The target was the archaeal large ribosomal subunit protein eL33.

Target sequence: MKGAVISIRRGLKRQYPNQAILVIKGVNSFNEACRLIGRKVILTLNSNKRIIGKIIRAHGKKGKVIARFRKPLPGQVIGTKVEIL

Starting antibody Fv, numbered sequentially along each chain: VH: QVQLVQSGAEVKKPGSSVKVSCKASGGSFSDYYTSWVRQAPGQGLEWMGGILHFVDYTNYAQKFQGRVTITADESSAYMELSSLRSEDTAVYYCATNDSDSNFYIFHYWGQGTLVTVSS VL: DIQMTQSPSTLSASVGDRVTITCRASQNIYNNLAWYQQKPGKAPNLLIYKASTLHTGVPSRFSGSGSGTEFTLTISSLQPDDLATYYCQQFRVLPTFGQGTKVEVK

Predicted structure:
């Protein structure tokens, strides 16, 4: 499945530098997003380095998800493609 | 490296809609986040929204939510603004990121399209 | 929304002068700042992004500095081609622009 990073997750009082909000092609509802919880996510940087993560939660009503990655994300990841396995 | 060419100037009546196009030469819009930014005469720049066609993701500024619709195909992006008012008179720019940069860094710009809203 | 405030609004300078424009964010934006140049009747052009990274093809007399809430664009020696309006823009969240700084010949 194909997706993209649209933001790095931030709360009101804390930041989650290893968590990102993703949009996923063809995933347009909360229920569709929930079915993806637990799936592996591969983020490939422009240097061809890969960061592995996992979908941990649905985000909102329109099919977005939150993914947790094994490493903190560099600031330039917004707009980066991801693959959901 | 991406060249963006926009559709020509338009004159519109209040209450109507306008659709401005933006065509990429030398590439496709699938990998780029394409934004629309407007500038009223003598005023600053105002981001309206954008689209990442690769995943059919659109995002709009709150001010324009409900009046703006942004779409794209492989070669072109489109911005439609409805319920036009005189204060919508502006130059409308399309702009894209670079393929490896943040959505909201505007690396490439179209030439602009003047939309005049008058009775 | 993050408000961006530029100063000065208008600046008069001679060719060869050092020009400094400041930009203040209402909240911490880290280094998520870009600078644009706009000449009359033309689209904006990207000069600097991530506060200090020079965009490809931009002359080295342009430089950017700052982080957090305070940012500076510097032109080390003003050229005739640099007479334009300059905008800062944050990209930490949904983008917003400063009101612009018009650079004029003295």
């Amino acid at each position: 499945m194909k997706g993209a990073v649209i933001s790095i997750r931030r709360g009101l009082k804390r930041q989650y530098p290893n968590q990102a909000i993703l949009v996923i092609k063809g995933v347009n509802s909360f229920n569709e997003a929930c079915r993806l919880i637990g799936r592996k996510v591969i983020l490939t940087l422009n240097s061809n380095k890969r960061i592995i993560g996992k979908i941990i939660r649905a985000h909102g009503k329109k099919g977005k998800v939150i993914a947790r990655f094994r490493k903190p994300l560099p600031g330039q990841v917004i707009g980066t493609k991801v693959e959901i396995l | 490296q991406v060249q963006l060419v926009q559709s020509g100037a338009e004159v519109k009546k209040p209450g109507s809609s306008v659709k401005v196009s933006c065509k990429a030469s030398g590439g496709s819009f699938s990998d780029y986040y394409t934004s629309w930014v407007r500038q009223a005469p003598g005023q600053g720049l105002e981001w309206m929204g954008g689209i990442l066609h690769f995943v059919d993701y659109t995002n709009y500024a709150q001010k324009f939510q409900g009046r703006v619709t942004i779409t794209a195909d492989e070669s072109s992006a489109y911005m439609e603004l409805s319920s036009l008012r005189s204060e919508d008179t502006a130059v409308y720019y399309c702009a894209t990121n670079d393929s490896d940069s943040n959505f909201y860094i505007f690396h490439y710009w179209g030439q602009g399209t003047l939309v005049t809203v008058s009775s | 929304d993050i408000q961006m405030t530029q100063s000065p609004s208008t600046l008069s300078a001679s060719v060869g002068d050092r020009v400094t424009i400041t930009c203040r964010a209402s909240q911490n934006i880290y280094n998520n700042l870009a600078w644009y140049q706009q000449k009359p009747g033309k689209a904006p052009n990207l000069l600097i992004y991530k506060a200090s990274t020079l965009h490809t093809g931009v002359p080295s007399r342009f430089s950017g500095s700052g982080s957090g809430t305070e940012f500076t664009l510097t032109i080390s020696s003003l050229q005739p081609d640099d007479l334009a309006t300059y905008y800062c823009q944050q990209f930490r969240v949904l983008p917003t622009f400063g009101q612009g700084t018009k650079v004029e010949v003295k």

All structures and changes in binding described here came from computer predictions, and none was measured at the bench.

The first mutant, heavy-chain F103M, ranked far higher than the starting design. In CDR-H3, the phenylalanine had rested on target I6, I78 and G79. Methionine kept that packing and added a hydrogen bond between its backbone and that of I78, while heavy-chain V55 picked up target A4. A flexible hydrophobic side chain probably let the loop settle closer than a rigid ring allowed. This mutant became the template.

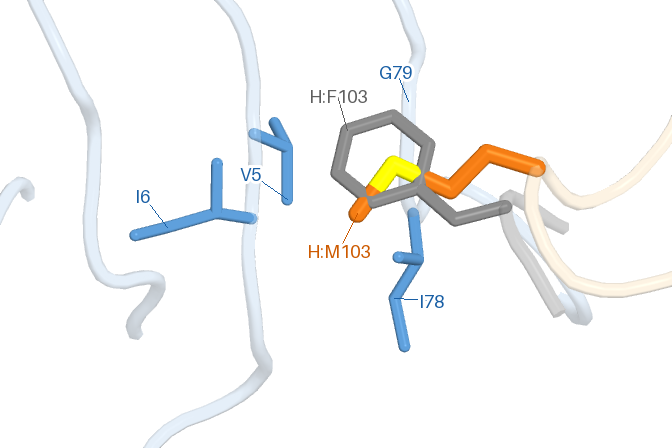
Heavy-chain F103M beside target V5, I6, I78 and G79, with the old side chain in gray, the new one in orange and target residues in blue. The close-ups each come from a single predicted structure, whose polar contacts are dashed; the text goes by what most predictions agree on, which may be fewer bonds.

Heavy-chain D31E + L52I + light-chain F91W came out far behind the template in the prediction. Heavy-chain E31 formed salt bridges with target K2 and K81, where aspartate had reached only K81, and light-chain W91 made a new contact with target Q76. However, heavy-chain I52 gave up leucine's packing on target G79 and only grazed A4, I6 and V23. The pose shifted, pulling heavy-chain V55 off target G3 and A4, and heavy-chain D100 off target N46. The new contacts apparently did not repay this rearrangement, though no single mutation could be blamed.

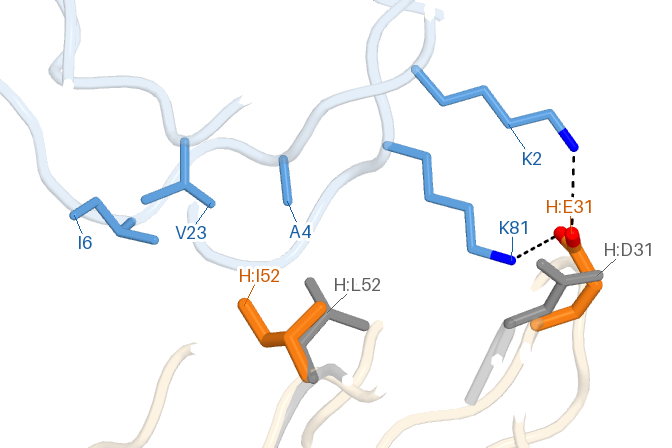
Heavy-chain D31E + L52I near target K2, A4, I6, V23 and K81, with the old binder laid onto the new pose.

Heavy-chain N102F ranked lower. The asparagine had only skimmed target Q76 and I78, whereas phenylalanine packed against I78. Next door, heavy-chain M103 lost its backbone hydrogen bond to I78 and its contact with G79, suggesting that the ring displaced a more valuable interaction.

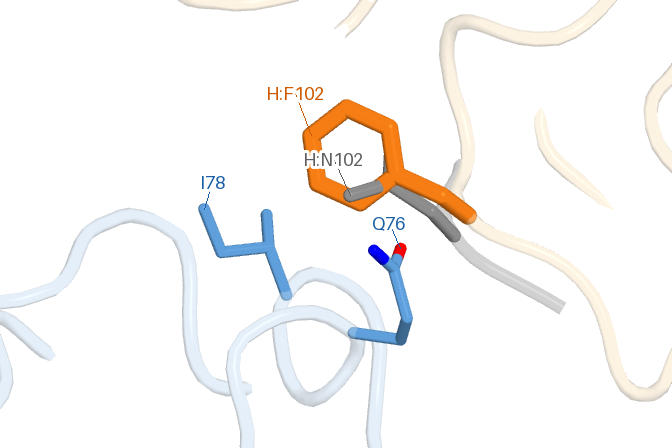
Heavy-chain N102F with target Q76 and I78.

Heavy-chain D100Y came out level with the template. Tyrosine lay against target N46 as aspartate had, so this CDR-H3 site seemed neither to need the charge nor to reward a ring.

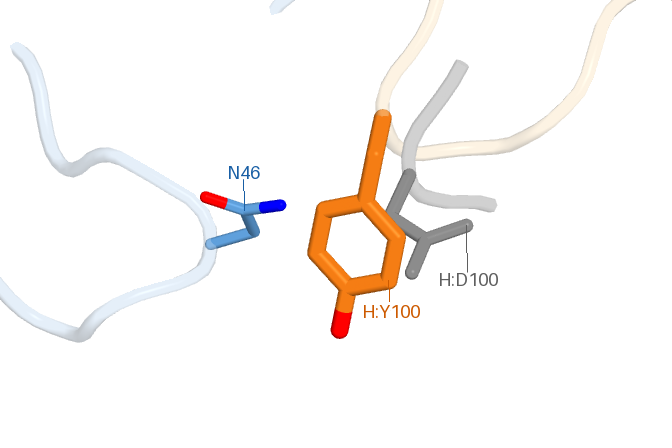
Heavy-chain D100Y next to target N46.

The ranking also held steady with heavy-chain D100S. The small serine still reached target N46, and heavy-chain D31 lost its packing on target K81 at no evident cost. Neither substitution at position 100 was kept.

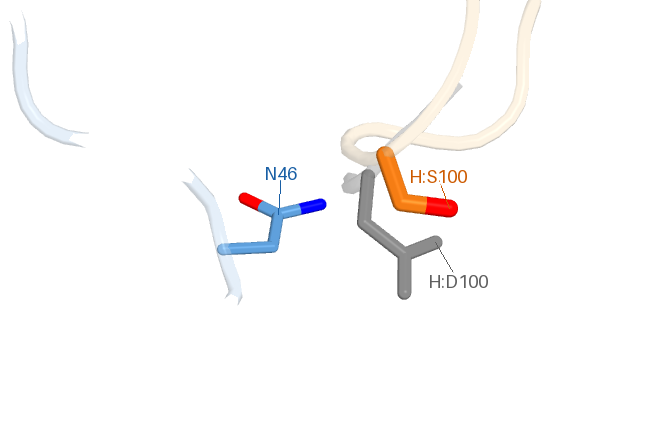
Heavy-chain D100S next to target N46.

Heavy-chain Y57R + N102R + light-chain N31S ranked far lower. The model could not place this antibody with confidence, so its contacts could not be read. In the template, heavy-chain Y57 had covered target I6 and V23, heavy-chain N102 had sat at the edge of target Q76 and I78, and light-chain N31 had made no consistent contact. Putting arginines beside hydrophobic residues on a lysine-rich target was a plausible cause, but the mutations were not separated.

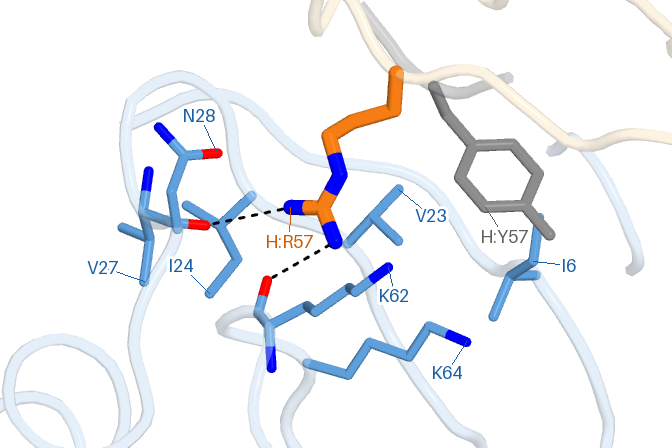
Heavy-chain Y57R with target I6, V23, I24, V27, N28, K62 and K64.

Light-chain Y30E left the ranking essentially unchanged. The CDR-L1 tyrosine had packed on target Q15 and hydrogen-bonded to it, while glutamate only brushed R10 and Q15. That contact therefore appeared dispensable, although the template retained the tyrosine.

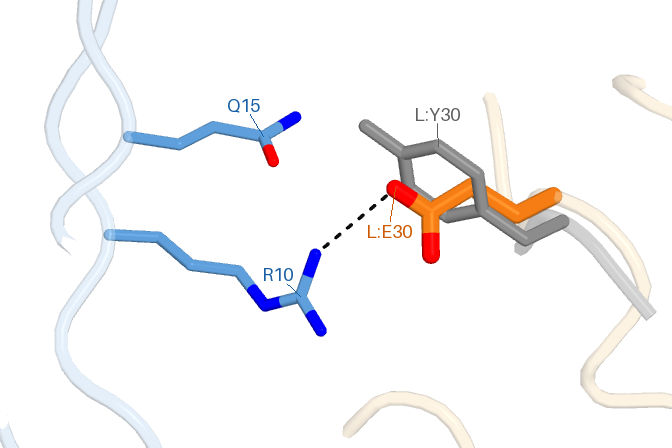
Light-chain Y30E near target R10 and Q15.

Heavy-chain F54Y + D100G + light-chain F91T came out ahead in the prediction. In CDR-H2, Y54 lay against target K2 as well as K81, the lysine that F54 had contacted in the template. Aromatic rings suit the long hydrocarbon stems of lysines. Heavy-chain G100 traded packing on target N46 for glancing contact with N46 and Q76, and light-chain T91 just reached target I78, where phenylalanine had held no stable contact. The tyrosine offered a plausible explanation, but the credit belonged to the combination, which became the template.

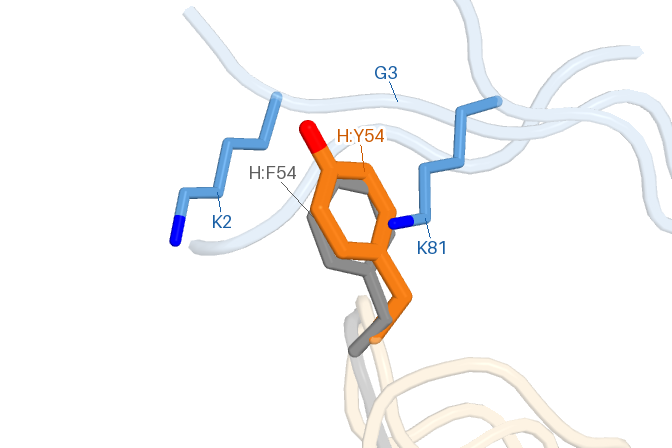
Heavy-chain F54Y with target K2, G3 and K81.

With heavy-chain Y54N, the design ranked lower. Asparagine lost the packing on target K2 and K81 and made only slight contact with K25 and K81. Heavy-chain V55 also came away from target K25, and heavy-chain D56 lost its salt bridge to that lysine. The ring thus seemed to help hold its neighbors in place.

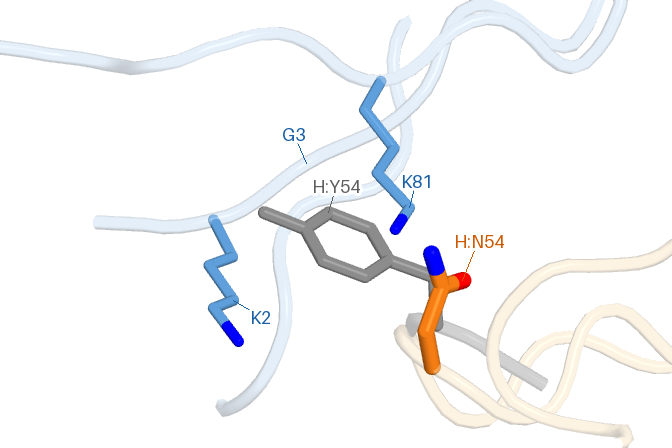
Heavy-chain Y54N with target K2, G3 and K81.

Heavy-chain Y57N fell far behind in the prediction. Tyrosine had spanned target I6 and V23, but asparagine reached only V23. Because this mutation was made alone, it gave direct evidence that position 57 mattered, most likely because a short polar side chain could not cover this hydrophobic patch.

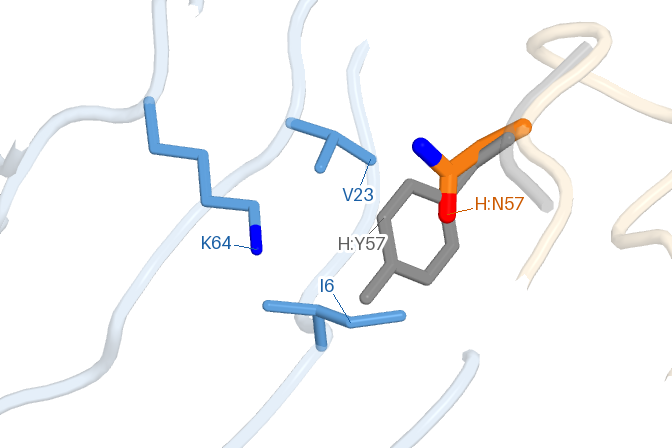
Heavy-chain Y57N with target I6, V23 and K64.

Heavy-chain G100L + light-chain R92W + V93E ranked about even with the template. Heavy-chain L100 restored packing on target N46 and hydrogen-bonded to it through the backbone. In CDR-L3, W92 lay against target R10, removing a close approach of two positive charges, while E93 lost valine's faint contact with R10. These reasonable-looking changes brought no net gain and were not carried forward.

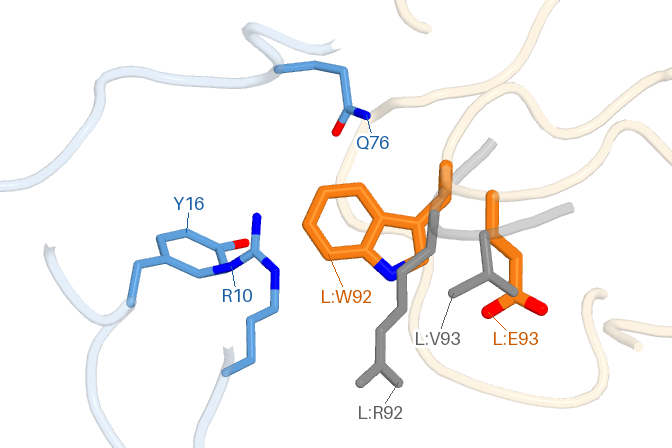
Light-chain R92W + V93E near target R10, Y16 and Q76.

Heavy-chain S101D + Y104F + light-chain R92D ranked far lower. Light-chain D92 turned the like-charge pairing with target R10 into a salt bridge, and heavy-chain D101 remained peripheral, as serine had been. Meanwhile, heavy-chain F104 lost the packing that tyrosine had made on target I78, and heavy-chain M103 slipped off target I6. Weaker hydrophobic contact by CDR-H3 probably outweighed the new charge pair, though the mutation responsible was not isolated.

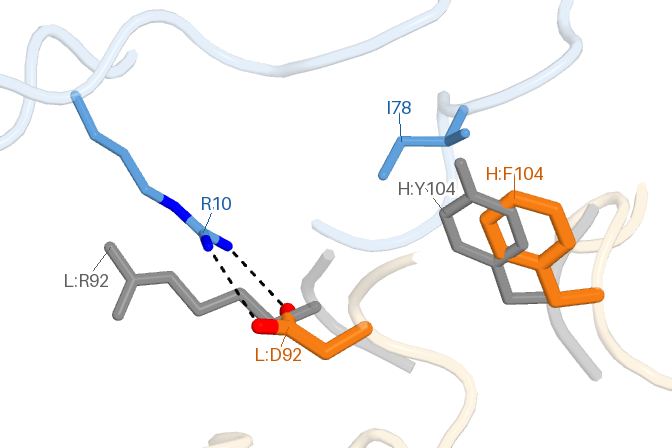
Light-chain R92D + heavy-chain Y104F with target R10 and I78.

Heavy-chain H53L ranked higher and became the template. Neither histidine nor leucine made lasting contact with the target, so the contacts did not explain the gain. An indirect effect on the shape of CDR-H2 was one possibility.

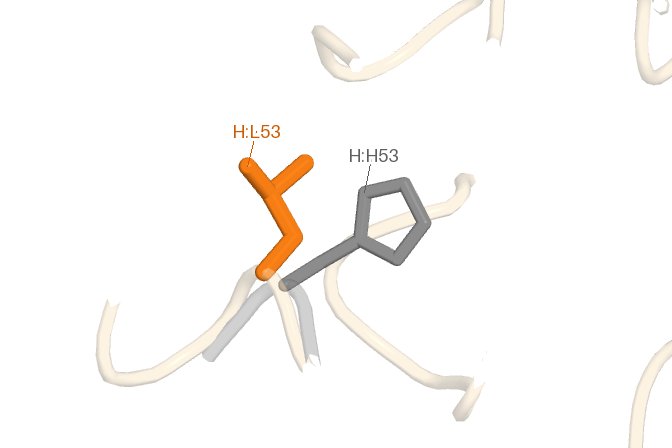
Heavy-chain H53L, with no target residue close enough to be drawn.

Heavy-chain S30Y came out neither ahead nor behind. The CDR-H1 serine had only grazed target K81, whereas tyrosine hydrogen-bonded to K2, and light-chain K50 gained a hydrogen bond to target Q76. Exposed hydrogen bonds compete with water, which may be why these added so little. The serine stayed.

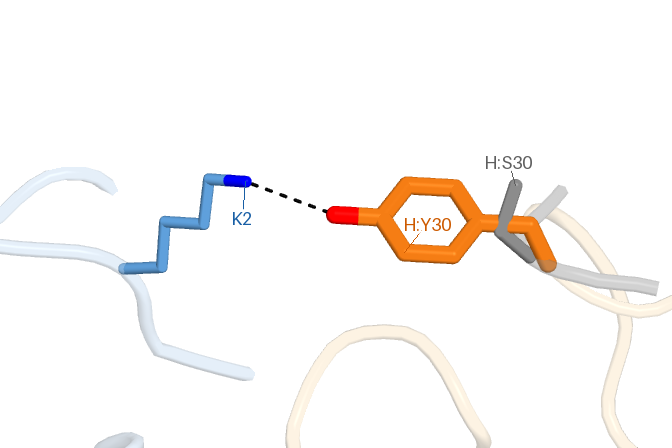
Heavy-chain S30Y beside target K2.

Heavy-chain D98R made no real difference to the ranking. Neither side chain engaged the target consistently, which probably explained why this CDR-H3 position tolerated a charge reversal. The template was unchanged.

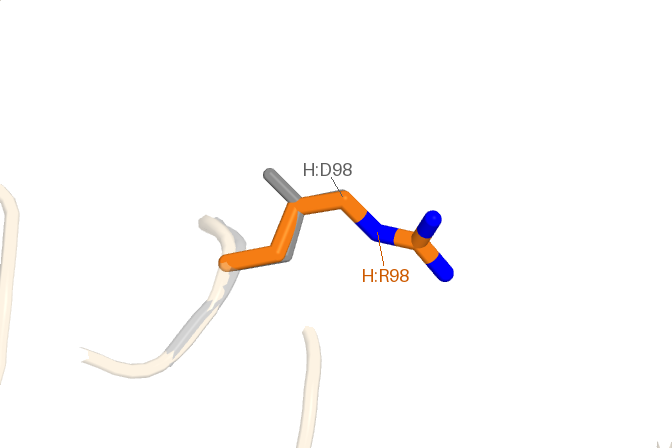
Heavy-chain D98R, with no target residue near enough to be shown.

Heavy-chain V55Y + Y57G + S101T came out far behind in the prediction. Y55 kept valine's packing on target G3, A4, V23 and K25 and added a hydrogen bond to the G3 backbone. G57, however, scarcely reached target I6 and V23, and T101 lost serine's light contact with target Q76 and I78. The pose moved: heavy-chain Y54 left target K2 and K81 for K25, and heavy-chain D31 lost its salt bridge to K81. The result fitted the earlier cost of replacing Y57, although the other mutations may have contributed.

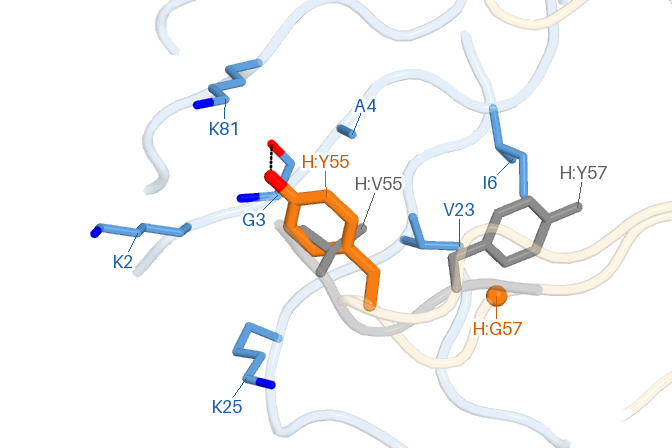
Heavy-chain V55Y + Y57G with target K2, G3, A4, I6, V23, K25 and K81.

The best design overall carried heavy-chain H53L + F54Y + D100G + F103M + light-chain F91T. It ranked far higher than the start, and its interface was predicted with confidence.

Final sequence: VH: QVQLVQSGAEVKKPGSSVKVSCKASGGSFSDYYTSWVRQAPGQGLEWMGGILLYVDYTNYAQKFQGRVTITADESSAYMELSSLRSEDTAVYYCATNDSGSNMYIFHYWGQGTLVTVSS VL: DIQMTQSPSTLSASVGDRVTITCRASQNIYNNLAWYQQKPGKAPNLLIYKASTLHTGVPSRFSGSGSGTEFTLTISSLQPDDLATYYCQQTRVLPTFGQGTKVEVK

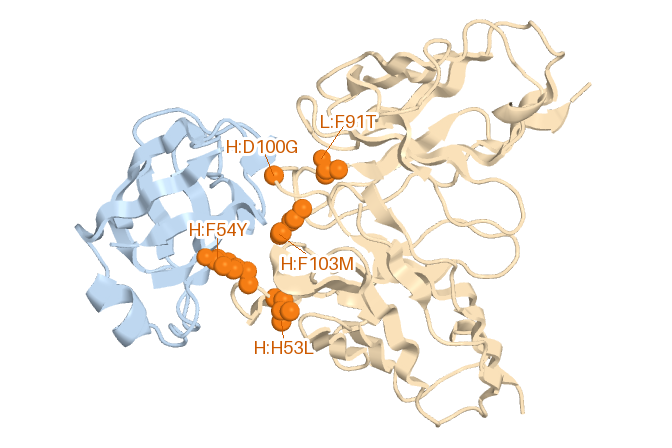
The whole final complex, with the target in pale blue, the binder in pale orange and the side chains that differ from the start as orange spheres.

Taken together, the predictions favored a binder that covered the target's hydrophobic surface with CDR-H2 and CDR-H3. On the heavy chain, this meant a large ring at 57 over target I6 and V23, and a flexible methionine at 103 against target I6, I78 and G79, with its backbone bonded to I78. An aromatic side chain at heavy-chain 54 suited target K2 and K81, and leucine was preferred to histidine at 53. The best design also kept heavy-chain V55 on target G3, A4, V23 and K25, heavy-chain Y104 on target I78, and salt bridges from heavy-chain D31 and D56 to target K81 and K25, respectively.

Heavy-chain 30, 98 and 100 and light-chain 30 tolerated the changes tried. The predictions disfavored replacing the rings at heavy-chain 54 and 57 with short polar side chains, placing a bulky ring at heavy-chain 102, and gaining salt bridges or hydrogen bonds at the expense of the central packing.